The target is protein-L-isoaspartate O-methyltransferase from Alphaproteobacteria, a member of a family of protein repair enzymes. The binder, a nanobody, sits where a helix near the start of the target chain meets a loop bearing both hydrophobic and charged side chains.

Target sequence: MTHFDILRKNMVNSQLLPNAITSKELLNAFRQLKRESFVPASQQAMAYIDRDLQINISAKDGDERFLLDPMVQAKLIQAASVKPTDIVLDVACATGYSTALLAQLANMVVGIEANAKIAELAALHIEQQEIDNAVIICDPLADGYKKEAPYDVIVINGLVEQVPQELFDQLAEDGRLIAVEVSDKSTISAPLGHAFLYHKTHNVVAKRMIFDASPTKLDDFNKLVEFVL

Starting nanobody: QVQLQESGGGLVQAGGSLRLSCAVSGITVSTNYMYWYRQAPGKQRELVAIIMTDGITVYADSAKGRFTISRDNTKNTVYLQMDNLKPEDTAVYYCNAYVSGRDYWGQGTQVTVSS

Structure prediction before any mutation:
């Protein structure tokens, strides 16, 4: 048993199980997938920390990416109720860890990242893990990926100001979207997010609040500034 | 209410040792991941060491072999033993925990290593 095997077991026992992660398939995915393989070598010692892990790949494009806190990642995926027949869009997939988790649960996963270097790294990780039911796409996050739509599940891996209509349009009938949205009660010093589960039935999208979380913000989903008249 | 309070910093010559303490209230050090970070002037905060819930420890490369994180569960206190100190270890050292989606930081304790 390697040192990382011990850390991964601790993550499941200390971060997931105590926090209402009950899906046996999801827990097994976390036990099997080597999170350290999705982290640059210089940062692998921190792969299993209980918070968002900022990935130090490049600041060339100005975009920062992170791996979600394992508990938040697990809660998002569990809330989406991923089925083995589902086609999933994994938005802001970062280095591909969330995509790889979803690929153990779903029929097909499309991971999307806006930064070409990050998307290339995610694609490399998917190949290295020998995952044959996932593909990584480099496109603007808010656009989704129409060519493989509709999706049964859309997961957004970060805090957003709003979910754009384009992503709801890409949901299948009975499709689910899970995202953490900035709360009306958030402040600059105390950002607060609500995780919403969106469900599309008969072309109508309804939402309900599932849990609170404050993951790192995705500026790709900022609201446009409007003049108030 | 979670509170973290560091102590034990000071001025020391290169090759010397210091032991930092972090007194913790509002959470239990044995059931939470506890962290030491440091921040040199003009630099980002960086991880130094972690002690996890089952006593597993993780160290940044710069700290490996020289620093030891430990805890005393009866005093609810976390320690950082720093040996063979170098001038590049000069920084403000922070105790940290992440609880219910929020970071909690102490005020920090200054460590200055003279050459």
């Amino acid at each position: 048993m390697t040192h990382f095997d011990i850390l991964r077991k601790n993550m499941v026992n200390s971060q997931l199980l105590p926090n209402a992660i009950t899906s046996k398939e999801l827990l097994n995915a976390f036990r099997q997938l080597k999170r350290e393989s999705f982290v640059p070598a210089s940062q692998q010692a921190m792969a299993y920390i209980d918070r968002d892990l900022q990935i130090n790949i490049s600041a060339k494009d100005g975009d920062e990416r992170f791996l979600l806190d394992p508990m938040v990642q697990a809660k998002l995926i569990q809330a989406a109720s991923v089925k083995p027949t589902d086609i999933v869009l994994d938005v802001a997939c970062a280095t591909g860890y969330s995509t790889a988790l979803l690929a153990q649960l779903a029929n097909m996963v499309v991971g999307i990242e806006a930064n070409a270097k990050i998307a290339e790294l995610a694609a490399l990780h998917i190949e290295q893990q020998e995952i044959d039911n996932a593909v990584i796409i480099c496109d603007p996050l808010a656009d989704g990926y129409k060519k493989e739509a509709p999706y049964d599940v859309i997961v957004i891996n970060g805090l957003v100001e709003q979910v754009p209509q384009e992503l709801f349009d890409q949901l299948a009938e009975d499709g689910r979207l899970i995202a953490v949205e900035v709360s009306d009660k958030s402040t600059i010093s105390a950002p607060l997010g609500h995780a919403f589960l969106y469900h599309k039935t008969h072309n109508v999208v309804a939402k309900r609040m599932i849990f609170d979380a404050s993951p790192t913000k995705l500026d790709d989903f900022n609201k446009l500034v409007e003049f108030v008249l | 209410q979670v509170q973290l309070q560091e102590s034990g910093g000071g001025l020391v010559q290169a090759g010397g040792s210091l032991r930092l303490s972090c007194a913790v209230s509002g959470i239990t050090v044995s059931t939470n991941y506890m962290y030491w970070y440091r921040q040199a002037p003009g630099k980002q905060r960086e991880l130094v060491a972690i002690i996890m819930t089952d006593g597993i420890t993780v160290y940044a490369d710069s700290a490996k072999g020289r620093f030891t994180i430990s805890r005393d569960n009866t005093k609810n206190t976390v320690y950082l033993q720093m040996d063979n100190l170098k001038p590049e270890d000069t920084a403000v050292y922070y105790c940290n925990a992440y609880v219910s989606g929020r970071d909690y930081w102490g005020q920090g304790t200054q460590v200055t290593v003279s050459s």

All structures and outcomes described here are computed predictions, and none is an experimental measurement. Numbering runs sequentially along each chain and follows no antibody scheme. Each variant is compared with the working design, the best so far, which is initially the starting nanobody.

## Variant 1: Y35D

Binder Tyr35, in CDR1, lies against target Ile49 and Arg51 and hydrogen-bonds to the side chain and backbone of Asp50. With Y35D, the modelled interface deteriorates sharply, and no reliable pose emerges. Aspartate probably loses the ring's packing while bringing negative charge toward target Asp50.

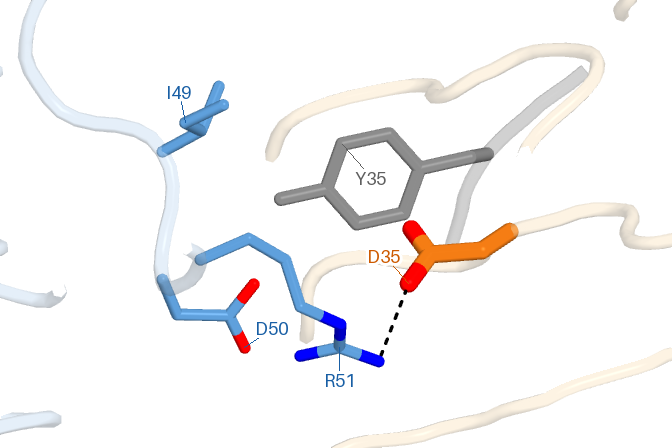
Y35D beside target Ile49, Asp50 and Arg51, with the old side chain gray, the new one orange and target residues blue. Only one of the repeated predictions is pictured each time, with dashes for its possible hydrogen bonds; the text goes by what most predictions agree on, which may be fewer bonds.

## Variant 2: Y33V/Y35D/N96D/Y98Q

Three substitutions accompany Y35D. In CDR1, Tyr33 hydrogen-bonds to target Asn10 and Gln15 and contacts Ile49 and Asp50. In CDR3, Asn96 hydrogen-bonds to target Arg51, and Tyr98 rests on target Asp50 and Arg51. The modelled interface deteriorates greatly, leaving the nanobody's placement uncertain. Y35D alone does as much, so the other substitutions cannot be judged.

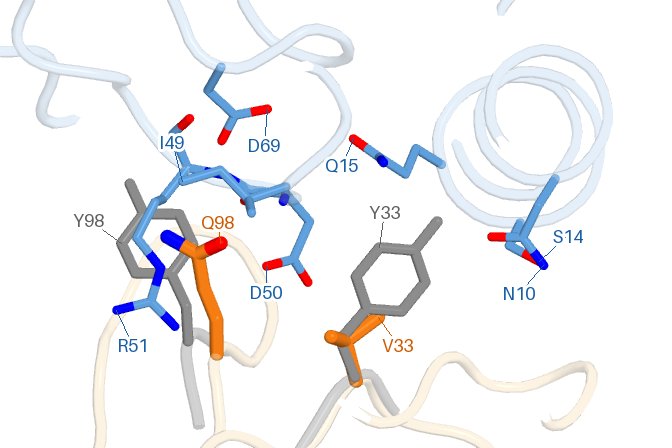
Y33V and Y98Q overlaid on the earlier pose, near target Asn10, Gln15, Asp50 and Arg51.

## Variant 3: Y33S/T53D/D54Y/I56W

Binder Tyr33 changes along with three CDR2 residues facing the helix. Thr53 hydrogen-bonds to target Asn10 and Ser14, Asp54 bonds to target Asn10, and Ile56 contacts target Ile6. A large deterioration of the modelled interface follows.

In a shifted pose, Ser33 bonds to target Asp50, Asp53 only grazes target Ser14, and Tyr54 and Trp56 lie along the helix. Binder Met52 and Val58 leave target Leu7, and Tyr35 loses its bond to the target backbone. The new packing apparently cannot offset these losses.

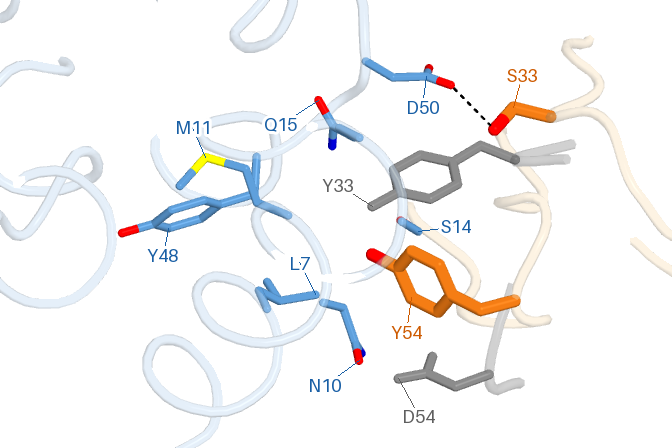
Y33S and D54Y near target Asn10, Ser14, Gln15 and Asp50.

## Variant 4: V58L/N96G

This pair enlarges CDR2 Val58, which touches target Leu7 and Ala45, and removes the Asn96 side chain that bonds to target Arg51. The modelled interface deteriorates severely, with no dependable pose. Crowding by leucine, the lost hydrogen bond or a more flexible CDR3 could each be responsible.

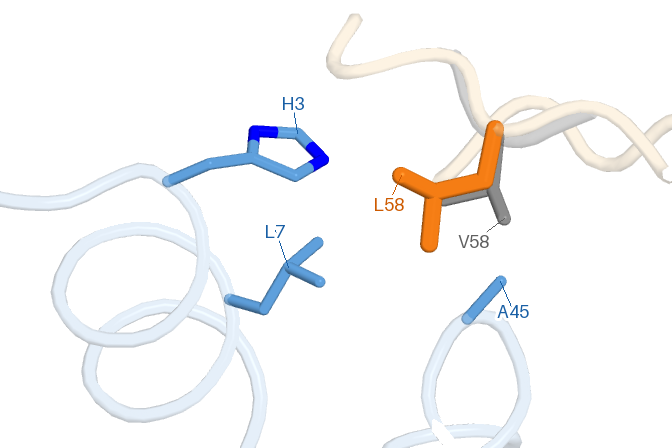
V58L overlaid on the earlier pose, beside target His3, Leu7 and Ala45.

## Variant 5: Y35W/M52L

Tryptophan replaces binder Tyr35 at the target loop, and leucine replaces CDR2 Met52, which rests on target Leu7. Here the modelled interface deteriorates markedly, and the nanobody has no settled position. The larger ring may fit poorly and lacks tyrosine's hydroxyl, although M52L could also contribute.

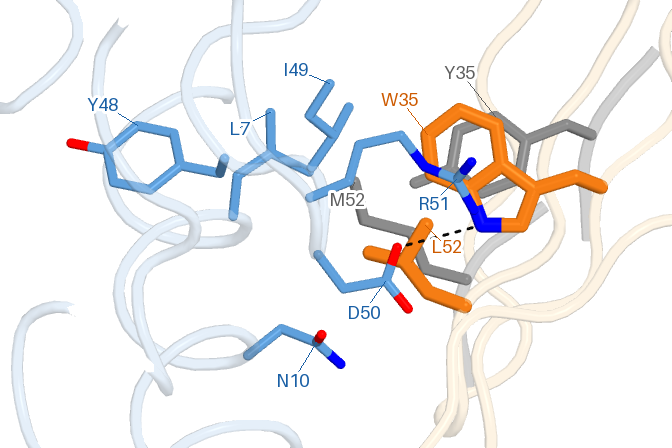
Y35W and M52L near target Leu7, Ile49, Asp50 and Arg51.

## Variant 6: Y33F/Y35D/I50P/A97V

Both CDR1 tyrosines change, together with CDR2 Ile50 and CDR3 Ala97, which lightly brush target Ile49 and Arg51 respectively. The modelled interface deteriorates heavily, and new contacts cannot be assigned. Y35D is a sufficient explanation, though proline might also distort the binder's backbone.

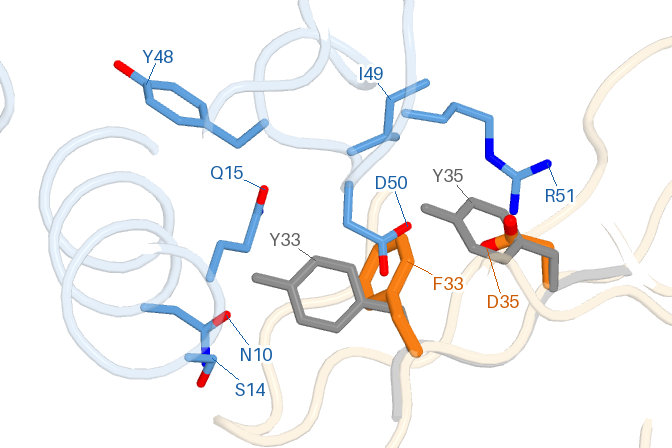
Y33F and Y35D overlaid on the earlier pose, near target Asn10, Gln15, Ile49 and Asp50.

## Variant 7: Y35F

Y35F keeps the ring that meets target Ile49 and Arg51 and removes the hydroxyl that bonds to Asp50. The modelled interface deteriorates sharply, with no trustworthy pose. Because only the hydroxyl differs, its hydrogen bonds appear central to anchoring the nanobody.

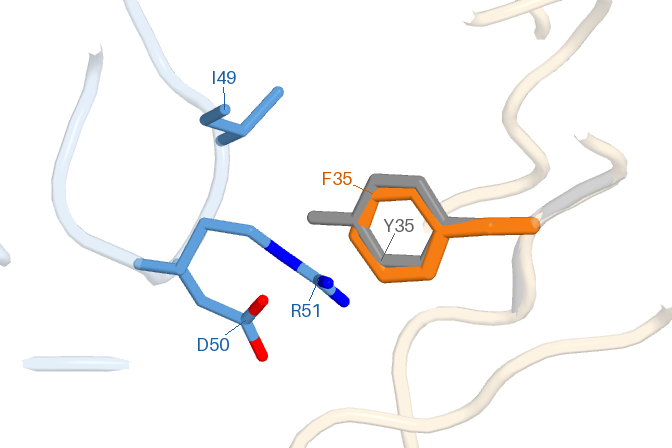
Y35F overlaid on the earlier pose, beside target Ile49, Asp50 and Arg51.

## Variant 8: Y35E/Y59H/N96V/Y98H

Binder Tyr35, Asn96 and Tyr98, which surround target Asp50 and Arg51, are replaced along with CDR2 Tyr59, which skims target Ala45. The result is a severe deterioration of the modelled interface. No clear pose remains, plausibly because the loop loses several partners while glutamate repels target Asp50.

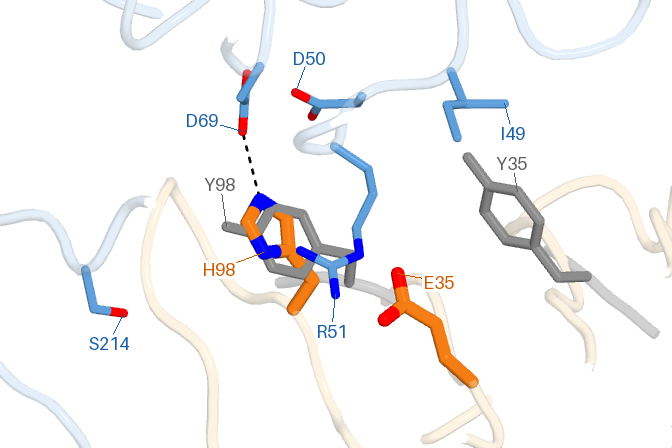
Y98H and Y35E near target Ile49, Asp50, Arg51 and Asp69.

## Variant 9: D103E

Asp103 in CDR3 forms a salt bridge with target Arg51, and D103E lengthens it by one methylene group. The modelled interface improves. Glu103 keeps the salt bridge, and its extra reach may allow a better geometry. This variant becomes the working design.

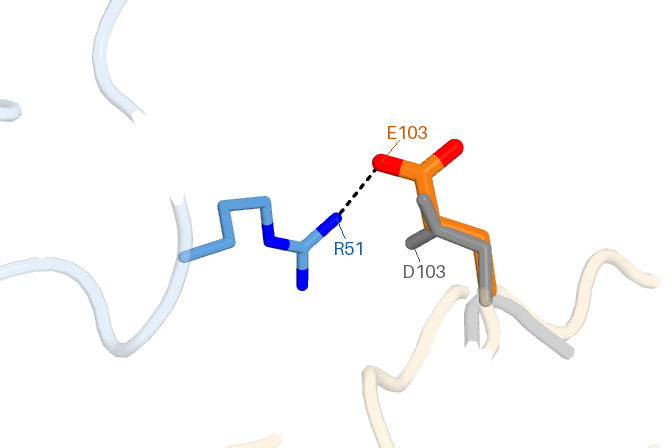
D103E beside target Arg51.

## Variant 10: Y35Q/V58Y

Glutamine replaces binder Tyr35 beside target Asp50, and tyrosine replaces binder Val58 against target Leu7 and Ala45. The modelled interface deteriorates greatly, and the pose is unresolved. Glutamine can form hydrogen bonds but probably cannot mimic a hydroxyl held on a rigid ring. Tyr58 may also be too bulky.

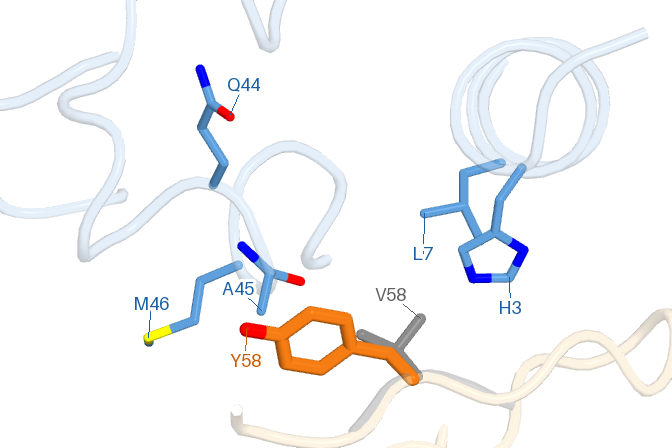
V58Y overlaid on the earlier pose, near target His3, Leu7, Ala45 and Met46.

## Variant 11: N32Y/D54E

Asn32 in CDR1 has no lasting contact with the target, while Asp54 in CDR2 hydrogen-bonds to target Asn10. With N32Y/D54E, the modelled interface improves. Neither new residue engages the target consistently, but target Asn10 gains a hydrogen bond from the backbone of binder Thr53 and packing from binder Ile56. CDR2 may settle better against the helix, although neither substitution can be credited alone. Both are carried forward.

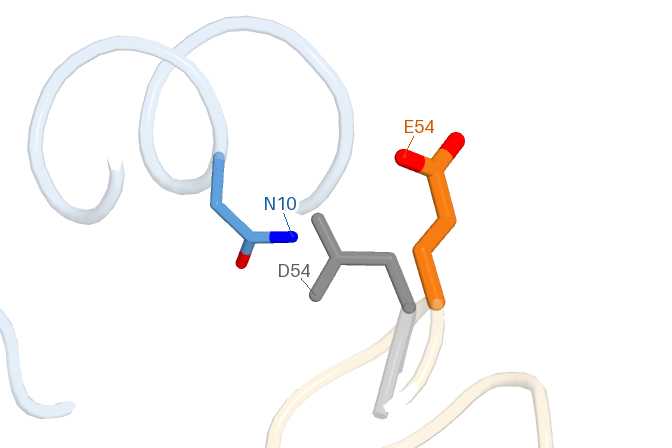
D54E beside target Asn10.

## Variant 12: Y33G

Y33G removes the side chain that bonds to target Asn10 and Gln15 and leans on Asp50. The modelled interface deteriorates steeply. The pose moves, with the Gly33 backbone bonding to target Asp50 and binder Tyr37 to target Arg51. Binder Met52 and Val58 lose target Leu7, and Thr53 loses its backbone bond to the helix. The tyrosine seems to hold the nanobody in register across helix and loop.

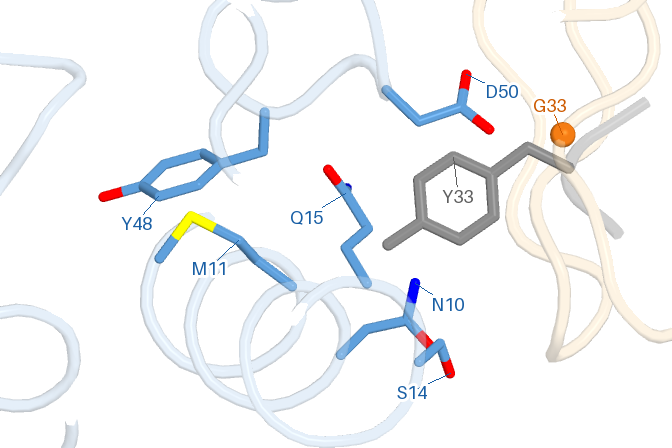
Y33G near target Asn10, Ser14, Gln15 and Asp50.

## Variant 13: I56E/A97P

Binder Ile56, now against target Ile6 and Asn10, becomes glutamate, and Ala97, at the edge of target Arg51, becomes proline. The modelled interface deteriorates substantially. Glu56 contacts target Leu7 and bonds to Asn10 but leaves Ile6, while Pro97 stays marginal. Binder Tyr35 loses its packing against target Ile49, and the Thr53 backbone bond disappears. Either charge beside a hydrophobic patch or strain from proline could be the cause.

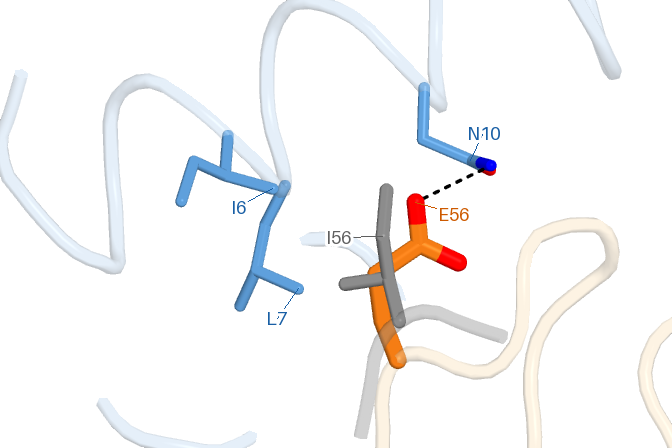
I56E beside target Ile6, Leu7 and Asn10.

## Variant 14: G55D/I56V/S100D/G101R

Of these CDR2 and CDR3 positions, only Ile56 touches the target steadily, at Ile6 and Asn10. Together the substitutions improve the modelled interface. Val56 retains target Ile6, and Arg101 reaches a new patch formed by target Asp212, Ala213 and Ser214. Binder Asp55 and Asp100 make no persistent contact. The added surface is a plausible reason, though G101R is not tested alone. All four enter the working design.

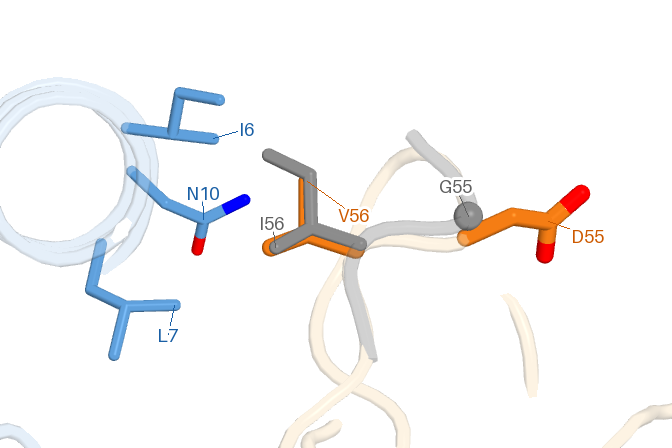
I56V and G55D near target Ile6, Leu7 and Asn10.

## Variant 15: Y33W

Y33W enlarges the binder ring that now contacts target Asn10, Ser14, Gln15 and Asp50. The modelled interface deteriorates drastically, and no convincing pose is found. Tryptophan probably cannot reproduce tyrosine's fit or its hydrogen bonds to the helix.

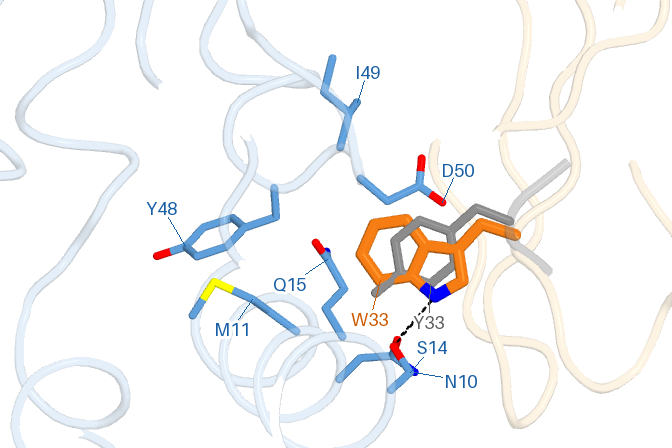
Y33W near target Asn10, Ser14, Gln15 and Asp50.

## Variant 16: Y33D

Y33D puts a short acidic side chain in place of the same tyrosine between the target's helix and loop. The modelled interface deteriorates by a wide margin. Asp33 sits close to target Asp50, while binder Leu47 loses target Ala45 and binder Arg101 loses target Ser214. Charge repulsion likely compounds the loss of the tyrosine's contacts.

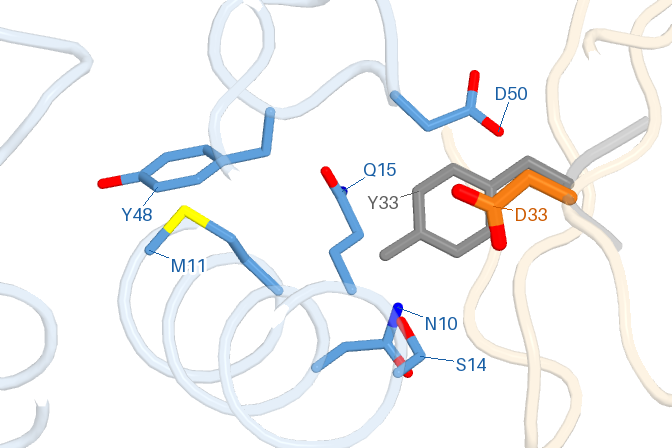
Y33D near target Asn10, Gln15, Tyr48 and Asp50.

## The final design

The best design is variant 14, which carries N32Y/D54E/G55D/I56V/S100D/G101R/D103E. Its modelled interface improves greatly on that of the starting nanobody and is predicted with confidence.

Final sequence: QVQLQESGGGLVQAGGSLRLSCAVSGITVSTYYMYWYRQAPGKQRELVAIIMTEDVTVYADSAKGRFTISRDNTKNTVYLQMDNLKPEDTAVYYCNAYVDRREYWGQGTQVTVSS

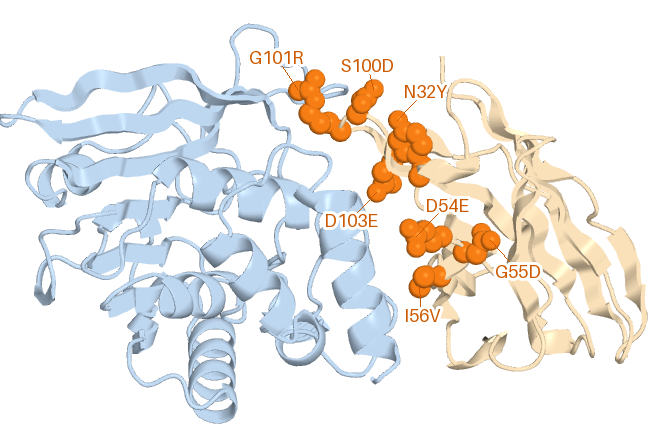
The final complex, with the target pale blue, the binder pale orange and side chains that differ from the start as orange spheres.

## What the predictions favor

The predictions favor tyrosine at binder positions 33 and 35. Tyr33 bonds to target Asn10 and Gln15, and glycine, tryptophan and aspartate each fail to replace it. Tyr35 bonds to target Asp50, and even phenylalanine falls far short there.

Around these anchors, target Arg51 is met by binder Asn96, Tyr98 and an acid at position 103, preferably glutamate. Binder Thr53 bonds to target Asn10 and Ser14, while hydrophobic Leu47, Met52, Val56 and Val58 on the binder cover target Ile6, Leu7, Ala45 and Met46. Binder Arg101 extends the interface to target residues 212 to 214. Apart from position 103, these surrounding preferences rest on contacts and combined substitutions, so they are less certain.

The predictions argue against replacing either anchoring tyrosine, placing acids beside target Asp50, or pulling CDR2 out of its fit against the helix. They favor keeping the core intact and refining its edges.